# Fitting a nanobody to a cyanobacterial toxin-antitoxin repressor

How does a nanobody grip a surface where greasy side chains lie beside positive charges? It must cover the hydrocarbon, offer partners to the polar groups and crowd neither. The target here, a cytotoxic translational repressor from a Cyanobacteriota toxin-antitoxin stability system, presents such a surface across its strands and neighbouring loops. Nothing described here has been made or assayed; all structures and binding effects are computed.

Target sequence: MILEARYSRSFLLDLRQLDRASFERVYEFVFFKFMQIERIQELPELHQLGAHPIFYRFRLDNYLVAIQVIGHFVKFLRILPLPDLNEP

Starting nanobody: QVKLEESGGGLVQAGGSLRLSCAASGSISSISAMGWFRQAPGKEREFVADINWEDDSTYYADSVKGRFTIYRDNYKNTVYLQMNSLKPEDTAVYYCNAFVVDRLETYWGQGTQVTVSS

Predicted structure:
């Protein structure tokens, strides 16, 4: 199945706020490497959010990327900082 | 921080229609999507429908596609579920859900009972 990307306005704004190095890495993944992915299970550290079957997050660089998945469409929603792993 | 209040449930005969409402209050500007889930006795809570808050795109579970319609009222921050051609298997408690992507958080209403008799 070929995945088709969509990008929310909020995601594009988040992307513009990244430092240059993070921007280049995230941009390359989202707009180029993602196009080579056939299944969302290939996304690093993919987790479903709560019991919601269409919202997920995955890890990219030092960020979490929130996505909405509907059939073969993947809408990129936000780029969020990683939580502190040592906190409960 | 987000409160959800469902209404519109009730008893209806098979083939009938109902409209559920979910009113959101509190920190509603942070809502990213709202939707509906349902839980029948002895079953797991299952997804029904979702509407994206930014662009109004919608998504439905296969079991309700073509019969149910989700939409919202921008002024009141209320989400509706129009349920047509109801079947006994649609009998469940219907829960409104709100997703806040900024905090990766979800909020649930208390539920409204829908009962479809044969």
């Amino acid at each position: 199945m070929i995945l088709e990307a969509r990008y929310s306005r909020s995601f594009l704004l988040d992307l513009r706020q990244l430092d240059r190095a993070s921007f280049e890495r995230v941009y390359e993944f989202v707009f180029f490497k993602f196009m080579q992915i056939e299944r969302i299970q290939e996304l690093p550290e993919l987790h479903q959010l709560g019991a919601h079957p269409i919202f997920y997050r995955f890890r990219l660089d030092n960020y979490l990327v929130a996505i909405q998945v509907i059939g073969h469409f993947v809408k990129f929603l936000r780029i969020l900082p990683l939580p502190d792993l040592n906190e409960p | 921080q987000v409160k959800l209040e469902e209404s519109g449930g009730g008893l209806v005969q098979a083939g009938g229609s109902l409209r559920l409402s979910c009113a959101a209050s509190g920190s509603i500007s942070s809502i990213s999507a709202m939707g509906w889930f349902r839980q029948a006795p002895g079953k797991e809570r299952e997804f029904v429908a979702d509407i994206n808050w930014e662009d109004d795109s919608t998504y439905y579970a296969d079991s309700v596609k073509g019969r149910f319609t989700i939409y919202r009222d921008n002024y009141k921050n209320t989400v509706y579920l129009q349920m047509n051609s109801l079947k006994p298997e649609d009998t469940a408690v219907y829960y409104c859900n709100a997703f806040v992507v900024d905090r990766l958080e979800t909020y649930w209403g208390q539920g409204t009972q829908v009962t479809v008799s044969s």

Residues are numbered sequentially along each chain, without an antibody numbering scheme. Each variant is built on and compared with the parent sequence, the best design up to that point.

## Aspartate 55 to glutamate, aspartate 102 to tyrosine

Predicted affinity class for this pair: compromised. In the parent, Asp55 in CDR2 forms a salt bridge with target Lys75, and Asp102 in CDR3 forms another with target Arg78. Glutamate lengthens one acid, while tyrosine removes the other's charge. Either could disturb the pairing, but the variant cannot be placed reliably on the target. Both aspartates stay.

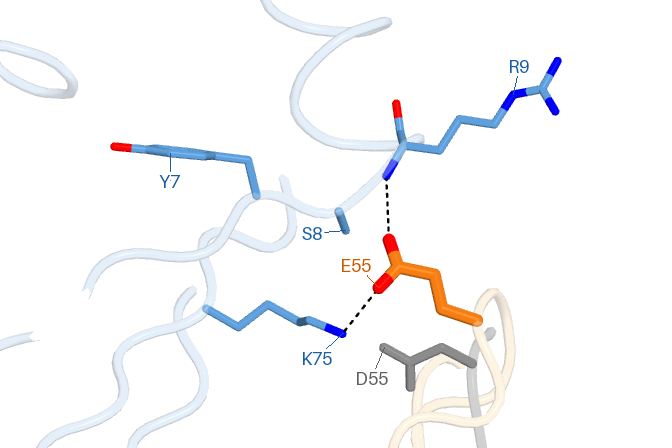
Aspartate 55 to glutamate near target Arg9 and Lys75, with the old side chain gray, the new one orange and target residues blue. Each close-up shows one of several predicted models, with close polar atoms joined by dashes; the discussion ignores those that don't recur across predictions.

## Alanine 33 to serine, phenylalanine 99 to leucine

The modelled outcome for engagement of the target is an improvement. Ser33 in CDR1 rests against target Phe55, as alanine did, and Leu99 in CDR3 keeps phenylalanine's contacts with target Leu49 and Phe55. Nanobody Val101 loses touch with target Leu77. The contacts do not explain the gain, though a smaller, flexible leucine may fit more easily. Both mutations enter the parent sequence.

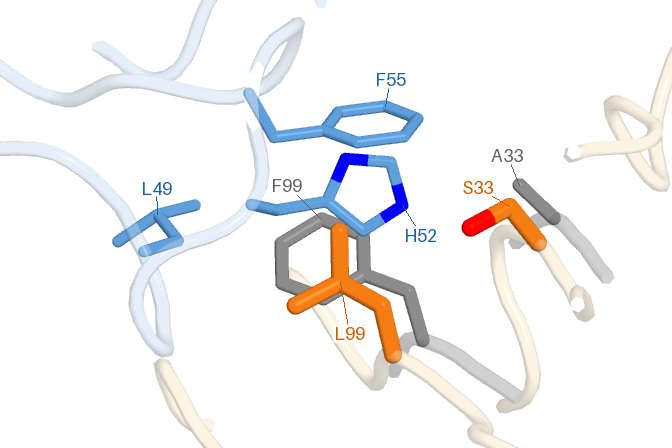
Alanine 33 to serine and phenylalanine 99 to leucine, with target Leu49, His52 and Phe55.

## Aspartate 50 to serine

This CDR2 mutation is predicted to leave affinity about the same. Asp50 hydrogen-bonds to target His52 and lies against it and Ile54, whereas serine only grazes them. The hydrogen bond therefore seems dispensable, perhaps because stripping water from a carboxylate costs about what the bond repays. The parent keeps aspartate.

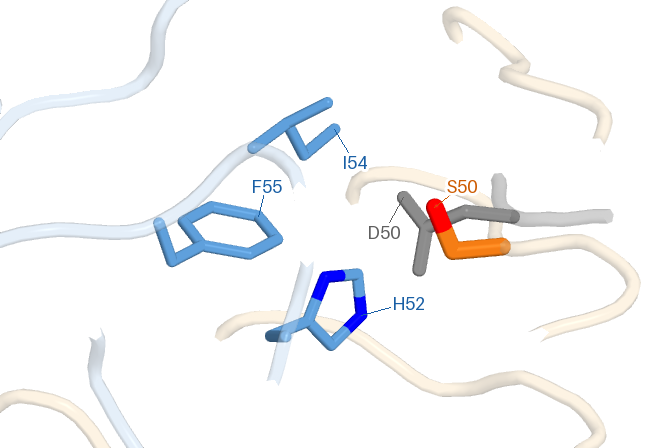
Aspartate 50 to serine beside target His52, Ile54 and Phe55.

## Isoleucine 28 to threonine, serine 57 to lysine

Computed affinity class for these mutations: severely compromised. Neither Ile28 in CDR1 nor Ser57 in CDR2 has a steady target contact, and the variant has no dependable binding position, so contacts offer no explanation. Lysine could be unwelcome near a site bearing positive charges of its own. Neither mutation is kept.

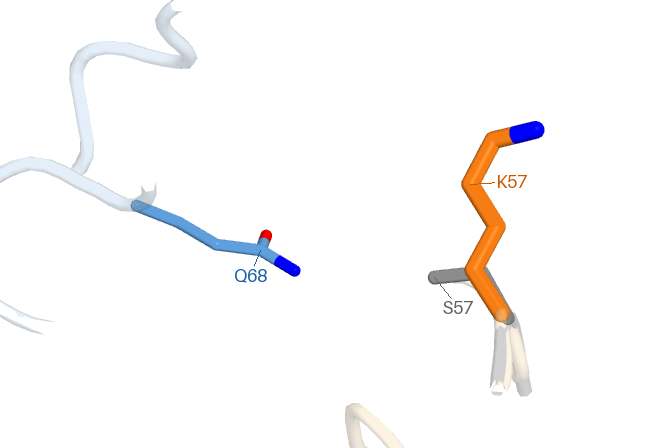
Serine 57 to lysine near target Gln68, with the variant laid onto the earlier design's pose.

## Tyrosine 59 to asparagine, threonine 106 to isoleucine

The predicted result for target engagement is a large loss. Tyr59 in CDR2 covers target Ile54 and Ile70, while Thr106 in CDR3 only brushes target Leu49 and Gly50. A small, polar asparagine would cover the isoleucines poorly, but the variant's placement is uncertain and Ile106 may share the blame. The parent is unchanged.

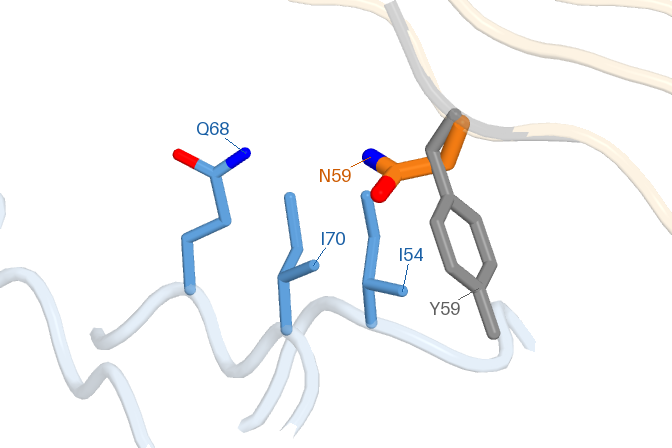
Tyrosine 59 to asparagine near target Ile54, Gln68 and Ile70, with the variant superposed on the earlier design's pose.

## Leucine 99 to phenylalanine, valine 101 to isoleucine

These CDR3 mutations are expected to compromise affinity. The restored Phe99 meets the same target residues as leucine, Leu49 and Phe55. Ile101 reaches target Ala66 but gives up valine's contact with Arg78. Enlarging both side chains may crowd the loop, and the pair is dropped.

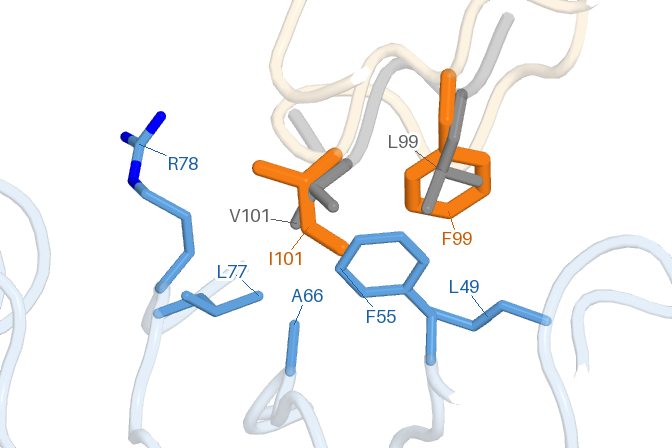
Leucine 99 to phenylalanine and valine 101 to isoleucine, with target Leu49, Phe55, Ala66 and Arg78.

## Valine 101 to isoleucine, threonine 106 to serine

Predicted affinity class for this combination: improved. Ile101 now reaches target Ala66 while holding on to Arg78, and Ser106 gives up threonine's faint contacts. Elsewhere, framework Phe37 gains target Ala51, while nanobody Leu104 loosens from target Leu49 and Leu80. Isoleucine may fill space better beside Leu99 than beside Phe99, although Ser106 could also contribute. Both mutations are carried forward.

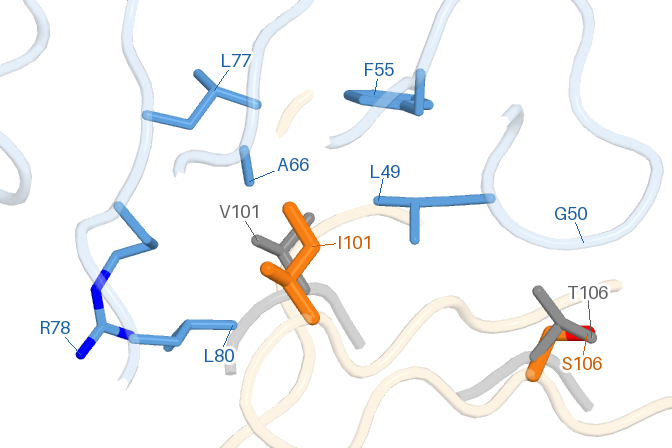
Valine 101 to isoleucine and threonine 106 to serine, with target Leu49, Gly50, Ala66 and Arg78.

## Asparagine 52 to histidine, tyrosine 59 to leucine

The computed effect on engagement is a steep loss. At nanobody position 52 in CDR2, histidine skims target Gln68, Lys75 and Leu77 just as asparagine does. Leu59 still meets target Ile54 and Ile70, suggesting that simply touching them may not replace tyrosine's broad ring. Other contacts shift, with nanobody Ile101 leaving target Ala66, and neither mutation can be singled out. The parent stands.

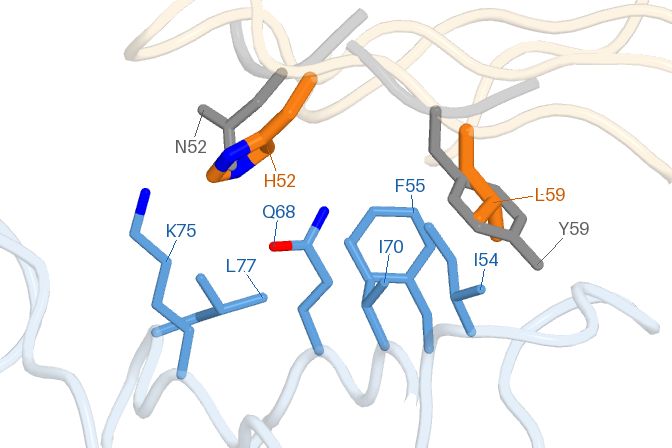
Asparagine 52 to histidine and tyrosine 59 to leucine, with target Ile54, Gln68, Ile70 and Lys75.

## Serine 33 to aspartate, leucine 104 to isoleucine

This pair sharply compromises predicted affinity. Ile104 in CDR3 settles against target Leu49 and Leu80, which leucine only brushes in this parent. Asp33, however, puts a charge against target Phe55, a poor substitute for water around a carboxylate. Nanobody Asp50 also leaves that ring, and Asp55 loses its salt bridge to target Lys75. These costs plausibly outweigh the closer packing, and both mutations are discarded.

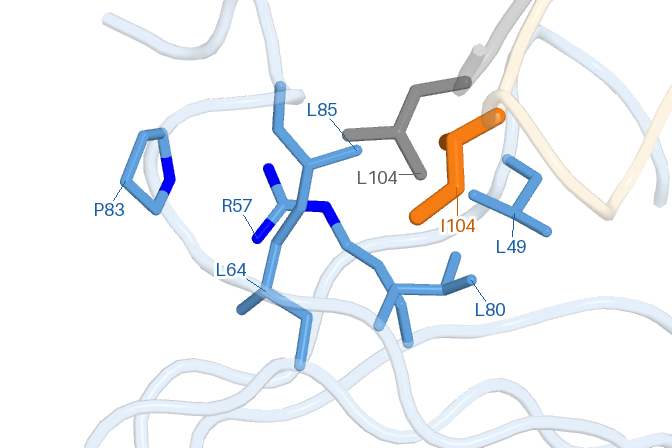
Leucine 104 to isoleucine among target Leu49, Arg57, Leu64 and Leu80.

## Glutamate 54 to glycine, aspartate 55 to tyrosine

Modelled affinity class for these CDR2 mutations: severely compromised. Glu54 hydrogen-bonds to the backbone and side chain of target Ser10, while Asp55 pairs with target Lys75. The variant has neither carboxylate and finds no reliable position, consistent with the acids anchoring this loop. The parent retains both.

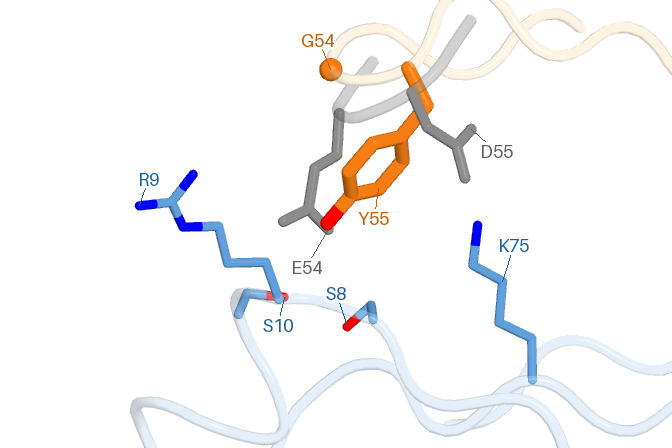
Glutamate 54 to glycine and aspartate 55 to tyrosine, with target Ser8, Arg9, Ser10 and Lys75.

## Glutamate 54 to aspartate

The predicted outcome for engagement is a loss. Aspartate keeps the charge but is one methylene shorter, and the hydrogen bonds to target Ser10 give way to glancing contact with Ser8 and Arg9. This single mutation suggests that the acid needs reach as well as charge. Glu54 stays.

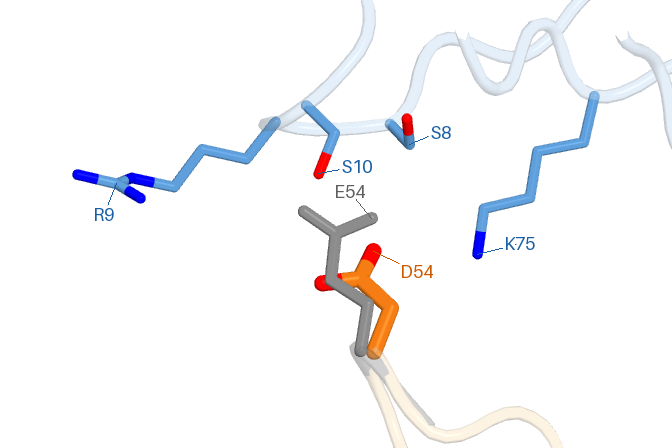
Glutamate 54 to aspartate beside target Ser8, Arg9 and Ser10.

## Tyrosine 59 to phenylalanine, leucine 99 to arginine

Together these mutations are expected to weaken binding greatly. Phenylalanine removes only the hydroxyl from the ring covering target Ile54 and Ile70. Arginine replaces the leucine against target Phe55 with a long, charged side chain. That seems the harsher change, but the variant's pose is too uncertain to apportion the loss. Neither is adopted.

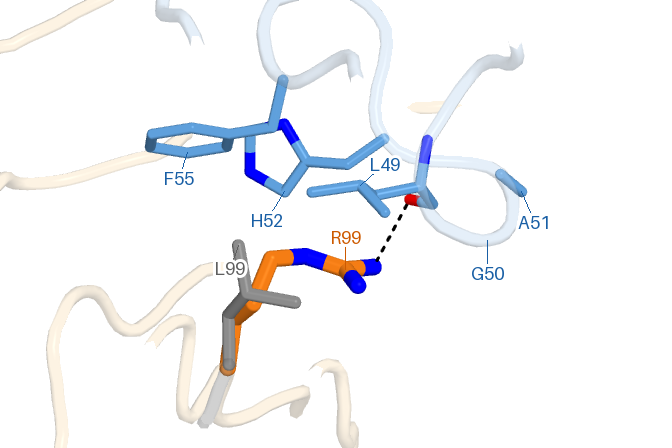
Leucine 99 to arginine near target Leu49, His52 and Phe55.

## Asparagine 52 to leucine

Computed affinity class for this mutation: improved. Where asparagine only skims target Gln68, Lys75 and Leu77, leucine lies against Phe55. Nanobody Glu54 also gains a hydrogen bond to the backbone of target Arg9, and Leu99 gains contact with target His52. Trading an underused amide for hydrocarbon probably covers the aromatic ring better. Leu52 joins the parent sequence.

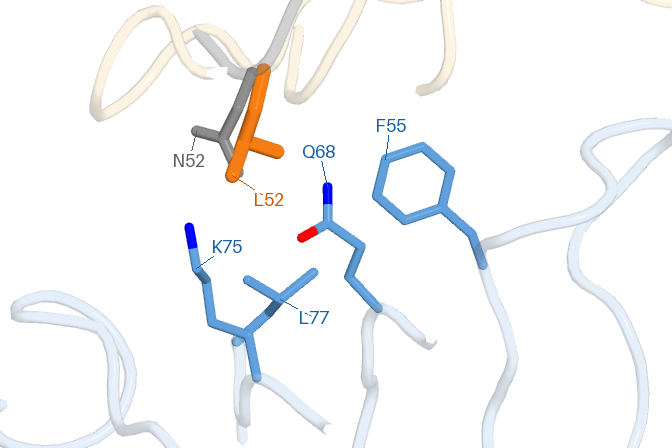
Asparagine 52 to leucine, with target Phe55, Gln68, Lys75 and Leu77.

## Aspartate 50 to glutamate

The modelled consequence for engagement is a loss. In this parent, Asp50 rests against target Phe55; glutamate keeps that contact, adds Ile54 and hydrogen-bonds to target His52. Yet framework Phe37 and Trp108 both lose target Ala51, and nanobody Leu99 shifts from target His52 to Leu49. The longer side chain may make its bond by displacing the surrounding fit. Aspartate remains.

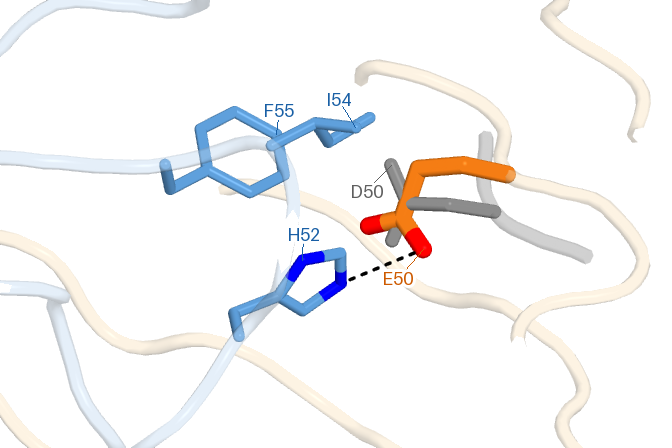
Aspartate 50 to glutamate beside target His52, Ile54 and Phe55.

## Aspartate 50 to tyrosine

This mutation is predicted to compromise affinity severely. Tyrosine hydrogen-bonds to target His52 and spreads across it, Ile54 and Phe55, but nanobody Ile101 loses target Ala66 and Trp108 loses target Ala51. With serine tolerated earlier, glutamate worse and tyrosine far worse, position 50 appears to be limited by space. The parent again keeps aspartate.

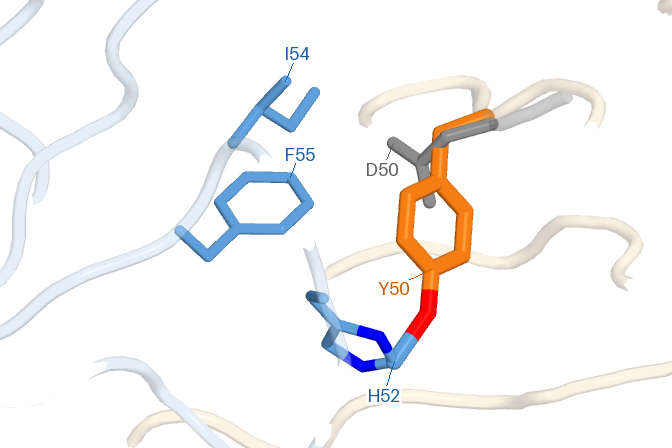
Aspartate 50 to tyrosine, with target His52, Ile54 and Phe55.

## Isoleucine 28 to threonine, glutamate 105 to lysine

Expected affinity class for this pair: essentially unaltered. Neither position 28 in CDR1 nor position 105 in CDR3 touches the target steadily, before or after. Since Thr28 is tolerated here, Lys57 becomes the likelier cause of the earlier loss, although the parent has since changed. Neither mutation is taken up.

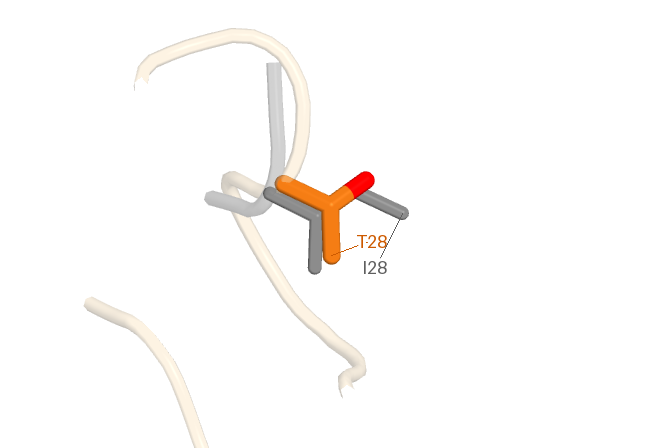
Isoleucine 28 to threonine, with no target residue close enough to draw.

## Isoleucine 101 to valine, serine 106 to asparagine

The predicted outcome for engagement is a large loss. Ile101 spans target Ala66, Leu77 and Arg78, whereas valine retains only Leu77. Asn106 brushes target Leu49 and Gly50, which serine leaves alone. Nanobody Asn97 loses its hydrogen bond to target His52, and Trp108 leaves target Ala51. Thinner packing at 101, extra bulk at 106 or both may unsettle CDR3. The parent is retained.

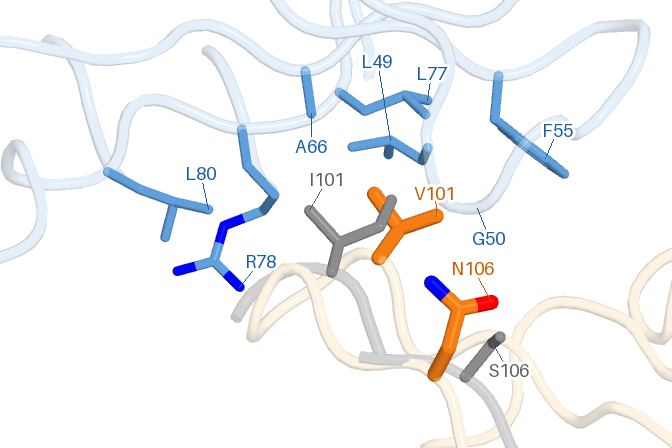
Isoleucine 101 to valine and serine 106 to asparagine, with target Leu49, Gly50, Ala66, Leu77 and Arg78.

## The resulting nanobody

The best design is the variant that introduced Leu52, which also carries Ser33, Leu99, Ile101 and Ser106. It is predicted to bind far better than the starting nanobody, and its interface is modelled with confidence.

Final nanobody: QVKLEESGGGLVQAGGSLRLSCAASGSISSISSMGWFRQAPGKEREFVADILWEDDSTYYADSVKGRFTIYRDNYKNTVYLQMNSLKPEDTAVYYCNALVIDRLESYWGQGTQVTVSS

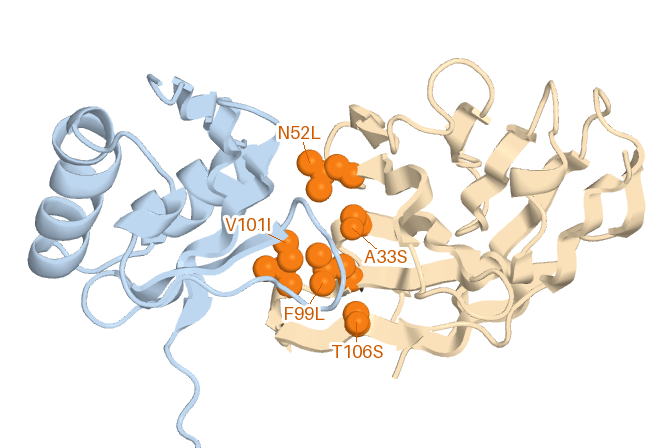
The final complex, with the target pale blue, the nanobody pale orange and side chains that differ from the start as orange spheres.

## What this target wants from a binder

The predictions favor compact, mostly nonpolar cover for target Phe55: leucines at nanobody positions 52 and 99, with small residues at 33 and 50. Isoleucine at 101 spans target Ala66, Leu77 and Arg78, with a small serine at 106, while framework Phe37, Phe47 and Trp108 cradle the target loop from Ala51 to Pro53. Tyr59 covers target Ile54 and Ile70; every variant replacing it fares far worse, though each carries a second mutation.

Around this core, the models favor well-placed acids in the nanobody: Glu54, long enough to reach target Arg9 and Ser10, Asp55 for target Lys75 and Asp102 for target Arg78. They argue against shortening Glu54 or enlarging position 50, even to gain a hydrogen bond. More tentatively, since the evidence comes from paired mutations, they discourage removing those acids or adding charge at nanobody positions 33, 57 and 99.